# Fitting a nanobody to ribosomal protein uL23

A lysine on a β-strand is the only positively charged residue in the site considered here, a patch of strands, helices and loops on the bacterial large ribosomal subunit protein uL23. The binder is a nanobody, a single antibody domain with three recognition loops, CDR1 to CDR3. Every structure and binding effect below is computed rather than measured, and may be mistaken.

Target sequence: MNKFDVIIKPLVTEKSMAEMENNKYTFQVAKNATKPEIKSAVEEIFNVKVEKVTTMNVRGKKKRQGATFGFTPSWKKAIVKLKEGSNTIEFFDSIQ

Starting nanobody: EVQLVESGGGVVQPGRSLRLSCAASGFRFSISLMHWVRQAPGKGLEWIGNIWFSGLTEYNPSLKSLVTISRDDSTNTLYLQMNSLRAEDTAIYYCARTSPFAFSPSHPLDGIQSWGKGTLVTVSS

This is the structural model for those sequences.
């Protein structure tokens, strides 16, 4: 599986930003991605060392479909803890 | 050196479609979060949408039905497809780049690191 098929995007919320202080980074990942695949993909994409991957399934949101309602697809969330001494995940170059 | 060069702008009739391109260089395009932003005459910047390195797109809700963003990582090119253009779509259209973890949906322009010089689209009969 291509690493960009595994890691879809980071999730940046107040909670996930606070977790970055503890070397934890939160991602939306492919629903069928396994923890070893997520670890490999994050290490390769961001050049970091991963200690632990925690995954959870998130239910899709209710959505109108014409005269009825449906749900957006469910998705998988991963929290990735980096090893002590690892590079941090770079996400902002200095403007200056 | 990071460079973003937009092209495809020009004068177009109302109701027509237009595709803009952005040629990117000087950074690892394949892991970037790319945006389109526009500025109408005398107005502030309006975020159009973005595309993540995975190909996932997100759009300004007010523009979602009119635009499609895509990317081609083999040519380091970002695209904006605009349909059913109206006079109010007259603007300078900018290609922009954000680090993947710098983006906030509530403030989509914050954290933009690099801007193109823009391409002018004029919608006029």
């Amino acid at each position: 599986m291509n690493k960009f098929d595994v890691i879809i995007k980071p999730l940046v919320t107040e909670k996930s930003m606070a977790e970055m202080e503890n070397n934890k980074y939160t991602f939306q990942v492919a629903k069928n991605a396994t923890k070893p695949e997520i670890k490999s993909a994050v290490e390769e994409i961001f050049n970091v060392k991963v200690e632990k991957v925690t995954t959870m399934n998130v239910r899709g949101k209710k959505k109108r479909q014409g005269a009825t309602f449906g749900f957006t697809p469910s998705w998988k969330k991963a929290i990735v803890k980096l090893k002590e001494g690892s590079n941090t995940i770079e996400f902002f170059d200095s403007i200056q | 050196e990071v460079q973003l060069v937009e092209s495809g702008g020009g004068v177009v009739q109302p109701g027509r479609s237009l595709r803009l391109s952005c040629a990117a260089s000087g950074f690892r395009f394949s892991i970037s979060l790319m945006h389109w932003v526009r500025q109408a005459p005398g107005k502030g910047l309006e975020w159009i949408g973005n595309i993540w390195f995975s190909g996932l797109t997100e759009y300004n809700p007010s523009l979602k039905s009119l635009v499609t963003i895509s990317r081609d990582d083999s040519t380091n090119t970002l695209y904006l497809q605009m349909n059913s253009l109206r006079a109010e779509d007259t603007a300078i259209y900018y290609c922009a780049r954000t680090s993947p973890f710098a983006f906030s949906p509530s403030h989509p322009l914050d954290g933009i690191q690099s801007w193109g010089k823009g391409t002018l689209v004029t919608v006029s009969s």

Residues are numbered sequentially along each chain, without an antibody numbering scheme. Each design makes one replacement in the running best and is compared with it. At first the running best is the starting nanobody, which the model cannot place reliably on the target.

## p.Leu56Tyr

Tyrosine replaces the binder's Leu56 in CDR2, where no contacts can yet be assigned. The design scores about level with the start and is set aside. Its placement is still uncertain, so the added ring and hydroxyl have no identifiable partner.

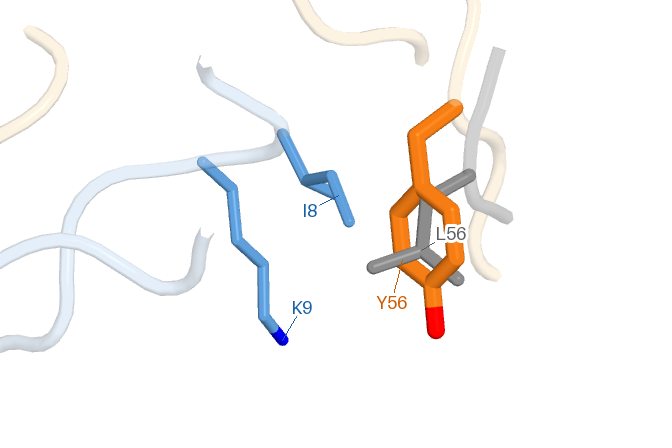
Binder replacement p.Leu56Tyr, with the old side chain in gray, the new one in orange, and target Ile8 and Lys9 in blue. The close-ups each come from a single predicted structure, whose polar contacts are dashed; some don't hold up in repeat predictions, and the text doesn't count them.

## p.Ala102Ile

In the binder's CDR3, Ala102, also without known partners, becomes isoleucine. By the model, binding is about as likely as before, and alanine stays. Extra hydrophobic bulk here does not settle the nanobody into a definite orientation.

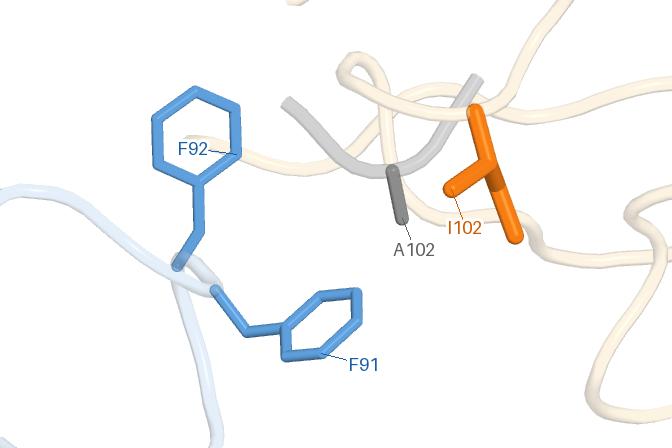
The p.Ala102Ile replacement with target Phe91 and Phe92.

## p.Ser54Gly

Glycine removes the side chain of the binder's Ser54, a CDR2 residue whose contacts are so far undefined. This design is expected to be a weaker binder and is dropped. With no dependable structure, the cause is open: a lost hydroxyl and a more flexible loop are both plausible.

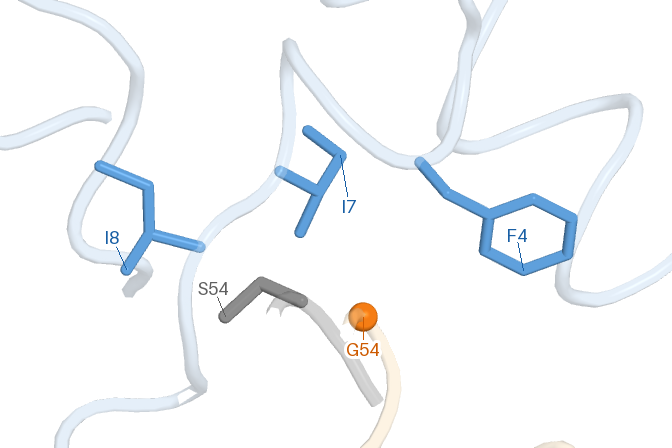
The p.Ser54Gly replacement near target Phe4, Ile7 and Ile8.

## p.Pro100Leu

The binder's Pro100 in CDR3, with no assignable contacts, becomes leucine. The replacement is predicted to stabilize the complex greatly, and this design becomes the running best.

The nanobody now adopts a credible orientation. Its Leu100 rests against target Phe46, and its backbone hydrogen-bonds to target Asp93. Proline restricts the backbone and lacks an amide hydrogen, so leucine may help in two ways, by offering a hydrophobic side chain and by freeing the main chain to bond.

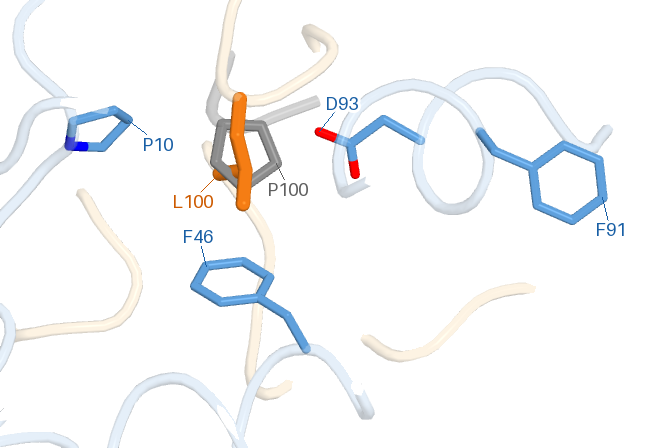
The p.Pro100Leu replacement among target Pro10, Phe46, Phe91 and Asp93.

## p.Phe103Leu

Leucine replaces the binder's Phe103, a CDR3 residue that only grazes target Val12. The design scores far below the running best, so phenylalanine stays. The defined orientation is lost, which so faint a contact does not explain. The ring may instead support the shape of its own loop.

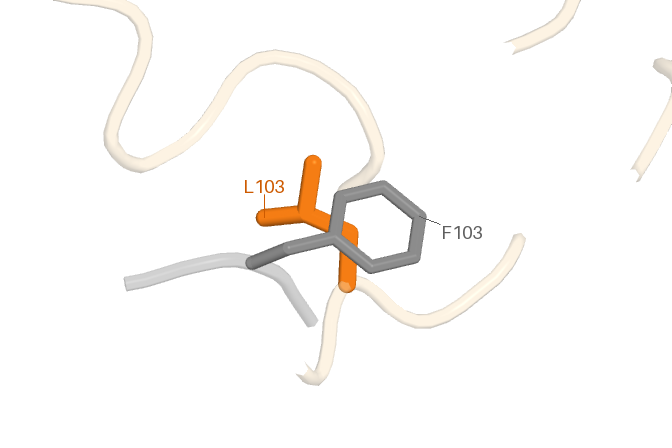
The p.Phe103Leu variant overlaid on the earlier pose, with no target residue near enough to draw.

## p.Ser30Thr

The binder's Ser30 in CDR1 brushes target Phe4 and is exchanged for threonine. The replacement is predicted to be harmless but offers no gain, and is not kept. Threonine makes the same glancing contact. Elsewhere, binder Phe101 loses touch with target Met20, at no evident cost.

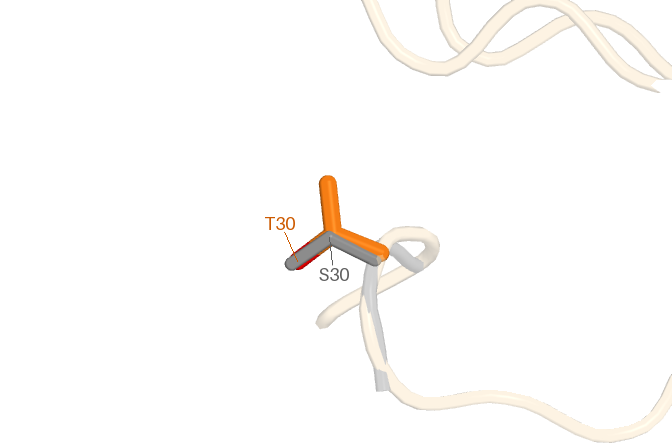
The p.Ser30Thr replacement, with no target residue close enough to be shown.

## p.Glu58Arg

Glu58 in the binder's CDR2 forms a salt bridge with the site's lysine, target Lys9. With arginine in its place, the nanobody is far less likely to bind, by the model, and glutamate is retained. No reliable binding geometry remains, probably because the charge reversal turns an attraction into a repulsion.

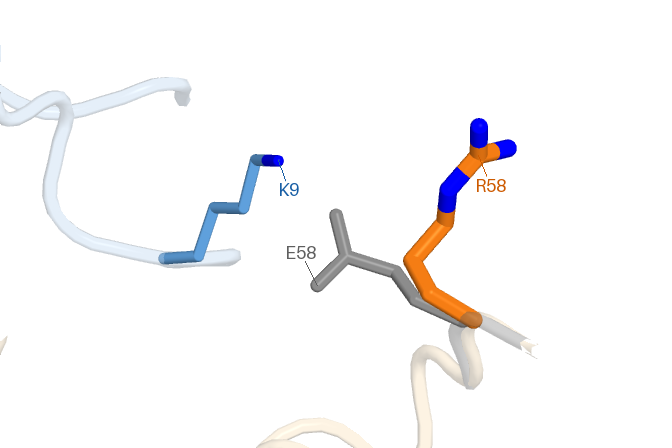
The p.Glu58Arg variant overlaid on the earlier pose beside target Lys9.

## p.Gln113Leu

Leucine takes over from the binder's Gln113, a CDR3 residue with no persistent partner on the target. Predicted stability is essentially unchanged, and the running best stands. Leucine finds no lasting partner either, suggesting that this position contributes little to recognition.

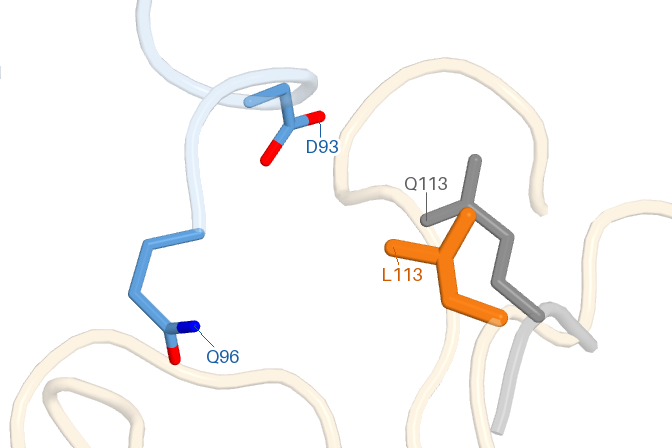
The p.Gln113Leu replacement with target Asp93 and Gln96.

## p.Phe101Ile

The binder's Phe101 in CDR3 nestles among target Pro10, Val12, Met20, Tyr25, Phe27 and Ile89. Changing it to isoleucine is predicted to destabilize the complex severely, and the design is discarded. The model can no longer place the nanobody with confidence. Isoleucine is also hydrophobic, but its shorter, branched side chain probably cannot fill a pocket that accepts a broad, flat ring.

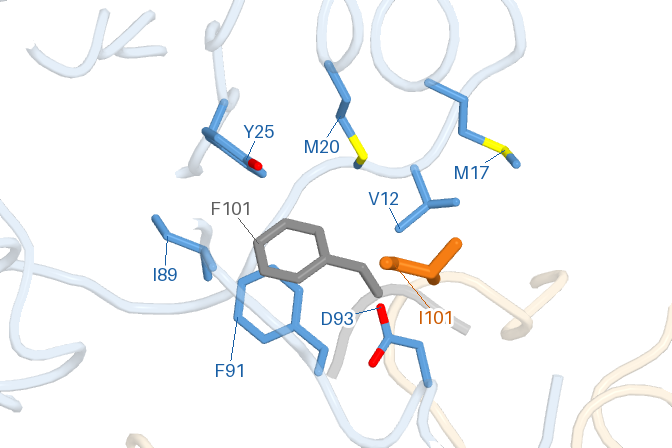
The p.Phe101Ile replacement among target residues including Val12, Met20, Tyr25 and Ile89.

## p.Phe53Val

Valine replaces the binder's Phe53, whose ring extends from CDR2 across target Phe4, Ile7, Ile8 and Pro10. A much weaker binder is expected, and the replacement is not kept. The orientation becomes uncertain, presumably because valine is too short to span this hydrophobic patch.

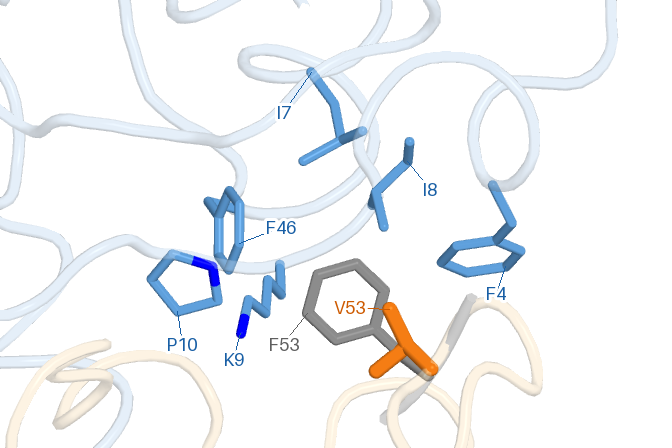
The p.Phe53Val variant overlaid on the earlier pose near target Phe4, Ile7, Ile8 and Pro10.

## p.Phe53Met

The binder's Phe53, lying on that same patch, next becomes methionine. The design scores below the running best, which is retained. Methionine reaches target Phe4 and Ile7 but gives up Ile8 and Pro10. A long, flexible hydrophobic chain seems to reproduce only part of the ring's surface.

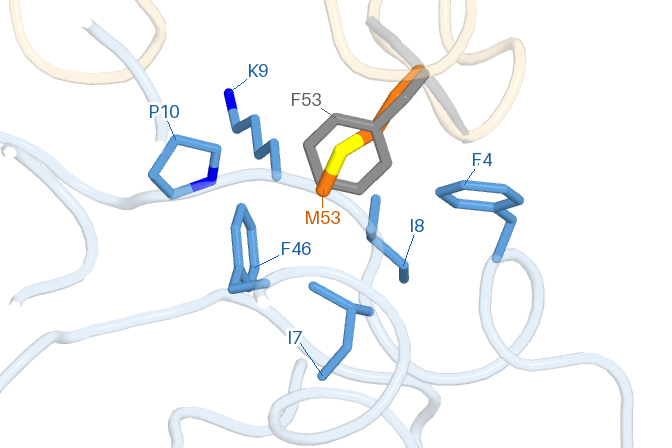
The p.Phe53Met replacement beside target Phe4, Ile7, Ile8 and Pro10.

## p.Glu58Asp

Aspartate shortens the binder's Glu58, the partner of target Lys9, by one methylene while keeping its charge. This is predicted to be harmful, and glutamate stays.

Asp58 has no consistent contact with the target. Binder Leu56 also parts from target Ile8, while binder Arg28 gains a hydrogen bond to the backbone of target Ile45. The salt bridge apparently needs reach as well as negative charge.

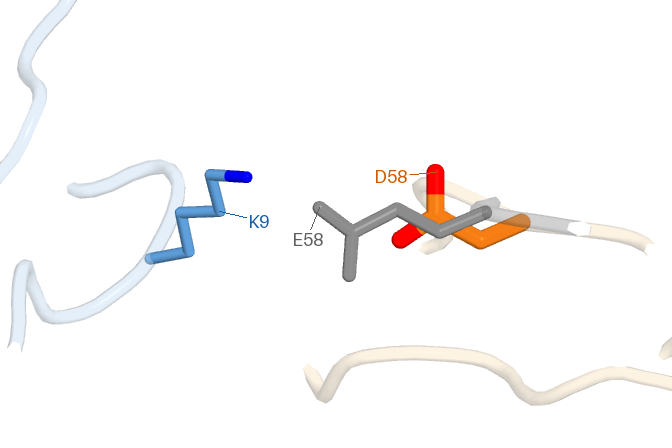
The p.Glu58Asp replacement with target Lys9.

## p.Ser99Ile

Ser99 in the binder's CDR3, in marginal contact with target Asp93, becomes isoleucine. By the model, binding is less likely, and the design is set aside. Isoleucine does sit more fully against Asp93, but covering a carboxylate with hydrocarbon may displace water without supplying a polar partner in return.

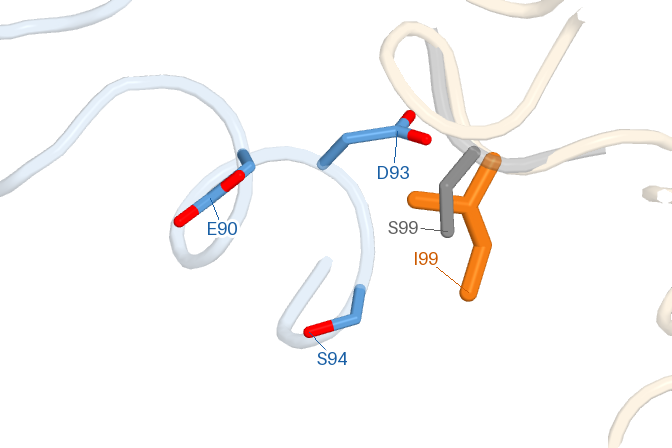
The p.Ser99Ile replacement near target Glu90, Asp93 and Ser94.

## p.Phe53Ile

Isoleucine stands in for the binder's Phe53 over target Phe4, Ile7, Ile8 and Pro10. The predicted destabilization is large, and phenylalanine remains. As with valine, no trustworthy orientation emerges. Both residues branch close to the backbone, a shape that appears to suit this patch less than methionine's unbranched chain.

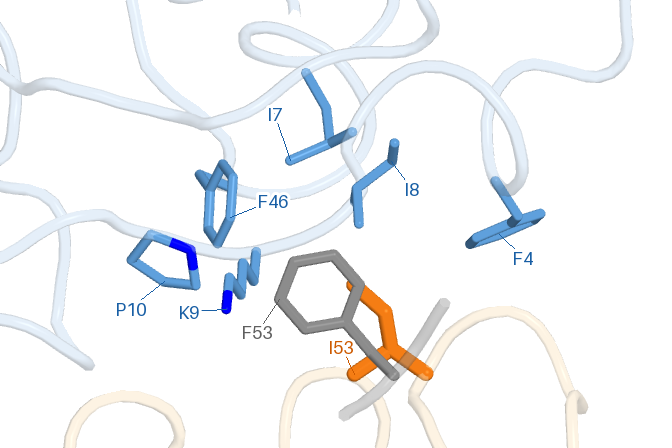
The p.Phe53Ile replacement with target Phe4, Ile7, Ile8 and Pro10.

## p.Phe53Arg

Arginine replaces the binder's Phe53 on the same nonpolar surface. The design scores far below the running best and is dropped. Its placement is unresolved. Arginine has ample length, but burying its charge among hydrophobic residues, close to target Lys9, is probably costly.

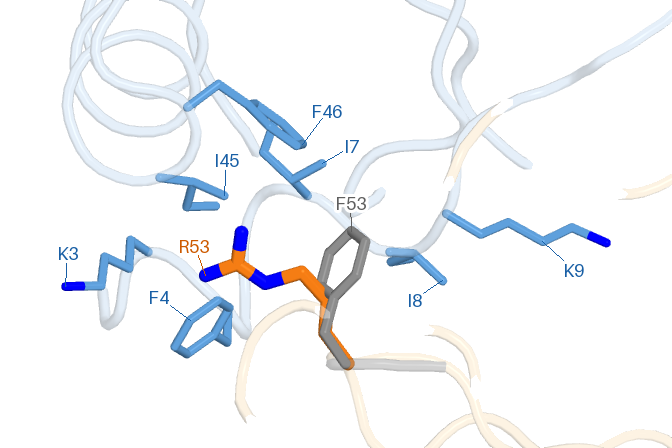
The p.Phe53Arg variant overlaid on the earlier pose among target residues including Lys3, Phe4, Ile7, Ile8 and Lys9.

## p.Phe53Tyr

Tyrosine adds a hydroxyl to the binder's Phe53 ring, which contacts target Phe4, Ile7, Ile8 and Pro10. The result is expected to be a weaker binder and is not carried forward.

Tyr53 keeps the contact with target Phe4 and hydrogen-bonds to the backbone of Ile7, but loses the remaining hydrophobic contacts. Accommodating the hydroxyl may shift the ring, costing more than the new bond repays.

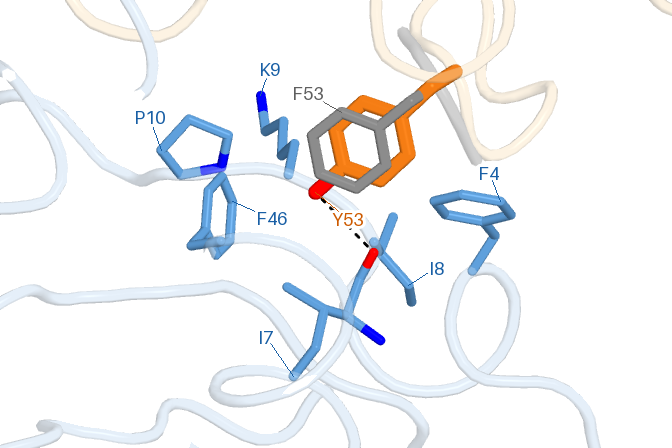
The p.Phe53Tyr replacement near target Phe4, Ile7, Ile8 and Pro10.

## p.Ser54Thr

In the running best, the binder's Ser54 lies against target Ile8 and hydrogen-bonds to its backbone. Threonine here is predicted to be very harmful, so serine stays.

Both interactions survive, but the neighbors rearrange. Binder Phe53 leaves target Ile8 and picks up Ile45 and Phe46, while binder Ile31 loses target Phe4. The extra methyl group may push the loop out of its seat, although the contacts hardly account for the size of the penalty.

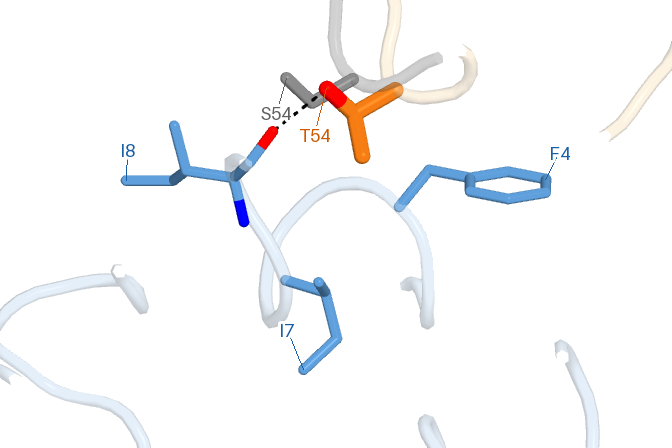
The p.Ser54Thr replacement beside target Phe4, Ile7 and Ile8.

## p.Ser99Arg

Arginine replaces the binder's Ser99, which only skims target Asp93. The replacement is predicted to stabilize the complex and joins p.Pro100Leu in the running best.

Arg99 lies along target Asp93 and Ser94. Binder Phe101 gains contact with Asp93 and a hydrogen bond to it through its own backbone, and binder Arg97 bonds to the backbone of target Gln96. Unlike isoleucine, a long, positively charged side chain plausibly complements this acidic, polar stretch, though no salt bridge is seen.

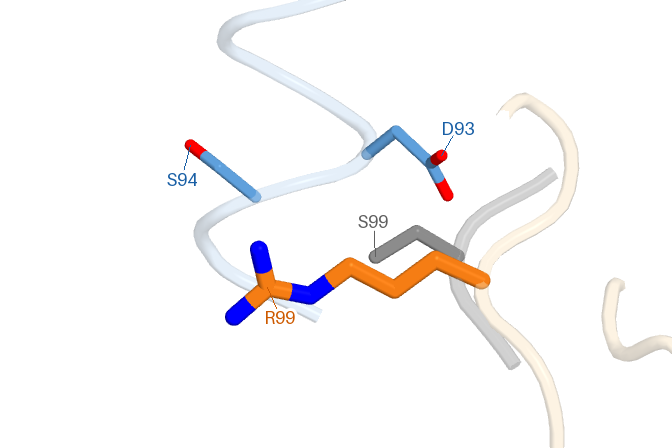
The p.Ser99Arg replacement with target Asp93 and Ser94.

## p.Leu56Tyr on p.Ser99Arg + p.Pro100Leu

The binder's Leu56 now touches target Ile8 and Lys9, and is again changed to tyrosine. This design scores above the running best and takes its place.

Tyr56 keeps both partners, and the backbone of binder Ile31 gains a hydrogen bond to target Gln96. The ring may cover Ile8 and the hydrocarbon stem of Lys9 more fully. The same replacement makes no clear difference in the starting nanobody, which suggests that it helps only once the interface is established.

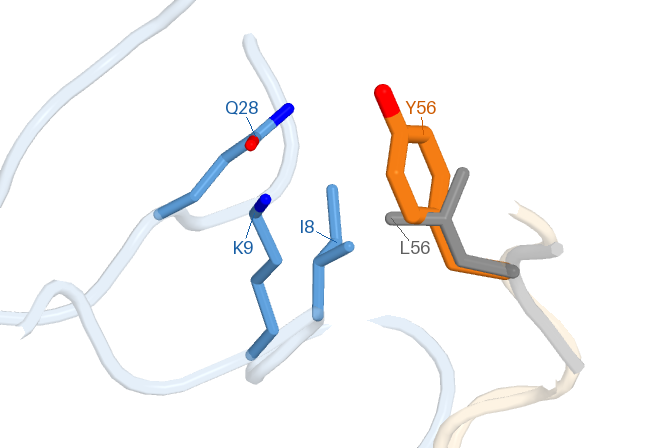
The p.Leu56Tyr replacement near target Ile8, Lys9 and Gln28.

## p.Leu56Tyr + p.Ser99Arg + p.Pro100Leu

The best design overall carries these three replacements. It is expected to be a much stronger binder than the start, although the modelled interface is only moderately certain.

Final nanobody: EVQLVESGGGVVQPGRSLRLSCAASGFRFSISLMHWVRQAPGKGLEWIGNIWFSGYTEYNPSLKSLVTISRDDSTNTLYLQMNSLRAEDTAIYYCARTRLFAFSPSHPLDGIQSWGKGTLVTVSS

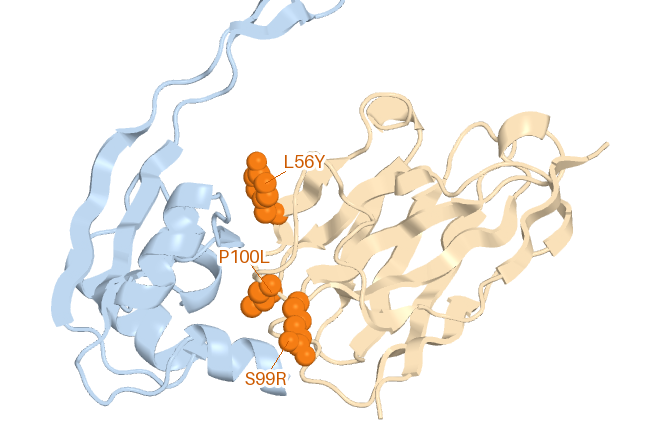
The whole final complex, with the target in pale blue, the binder in pale orange and the side chains that differ from the start as orange spheres.

## What uL23 asks of a binder

The predictions favor two phenylalanine anchors. Binder Phe101 occupies the pocket formed by target Pro10, Val12, Met20, Tyr25, Phe27 and Ile89, and binder Phe53 covers target Phe4, Ile7, Ile8 and Pro10. None of the alternatives tried matches either ring.

Along the target's Ile8 and Lys9, they favor a small serine at binder position 54 to bond with the backbone, a tyrosine at 56, and a glutamate at 58 long enough to reach the lysine. Binder Ile31 and Trp52 also line the interface, but their preferences are untested. In CDR3, the model prefers leucine at 100, with its side chain on target Phe46 and its backbone bonded to Asp93. Beside it, it prefers arginine at 99, which in the final design also bonds to the backbone of target Ser94.

On the binder, the predictions argue against proline at 100, branched aliphatic residues at the anchors, a polar or charged group at 53, glycine or threonine at 54, a shortened or reversed charge at 58, and isoleucine at 99. They also favor keeping Phe103, a reminder that a residue with little target contact is not necessarily free to change.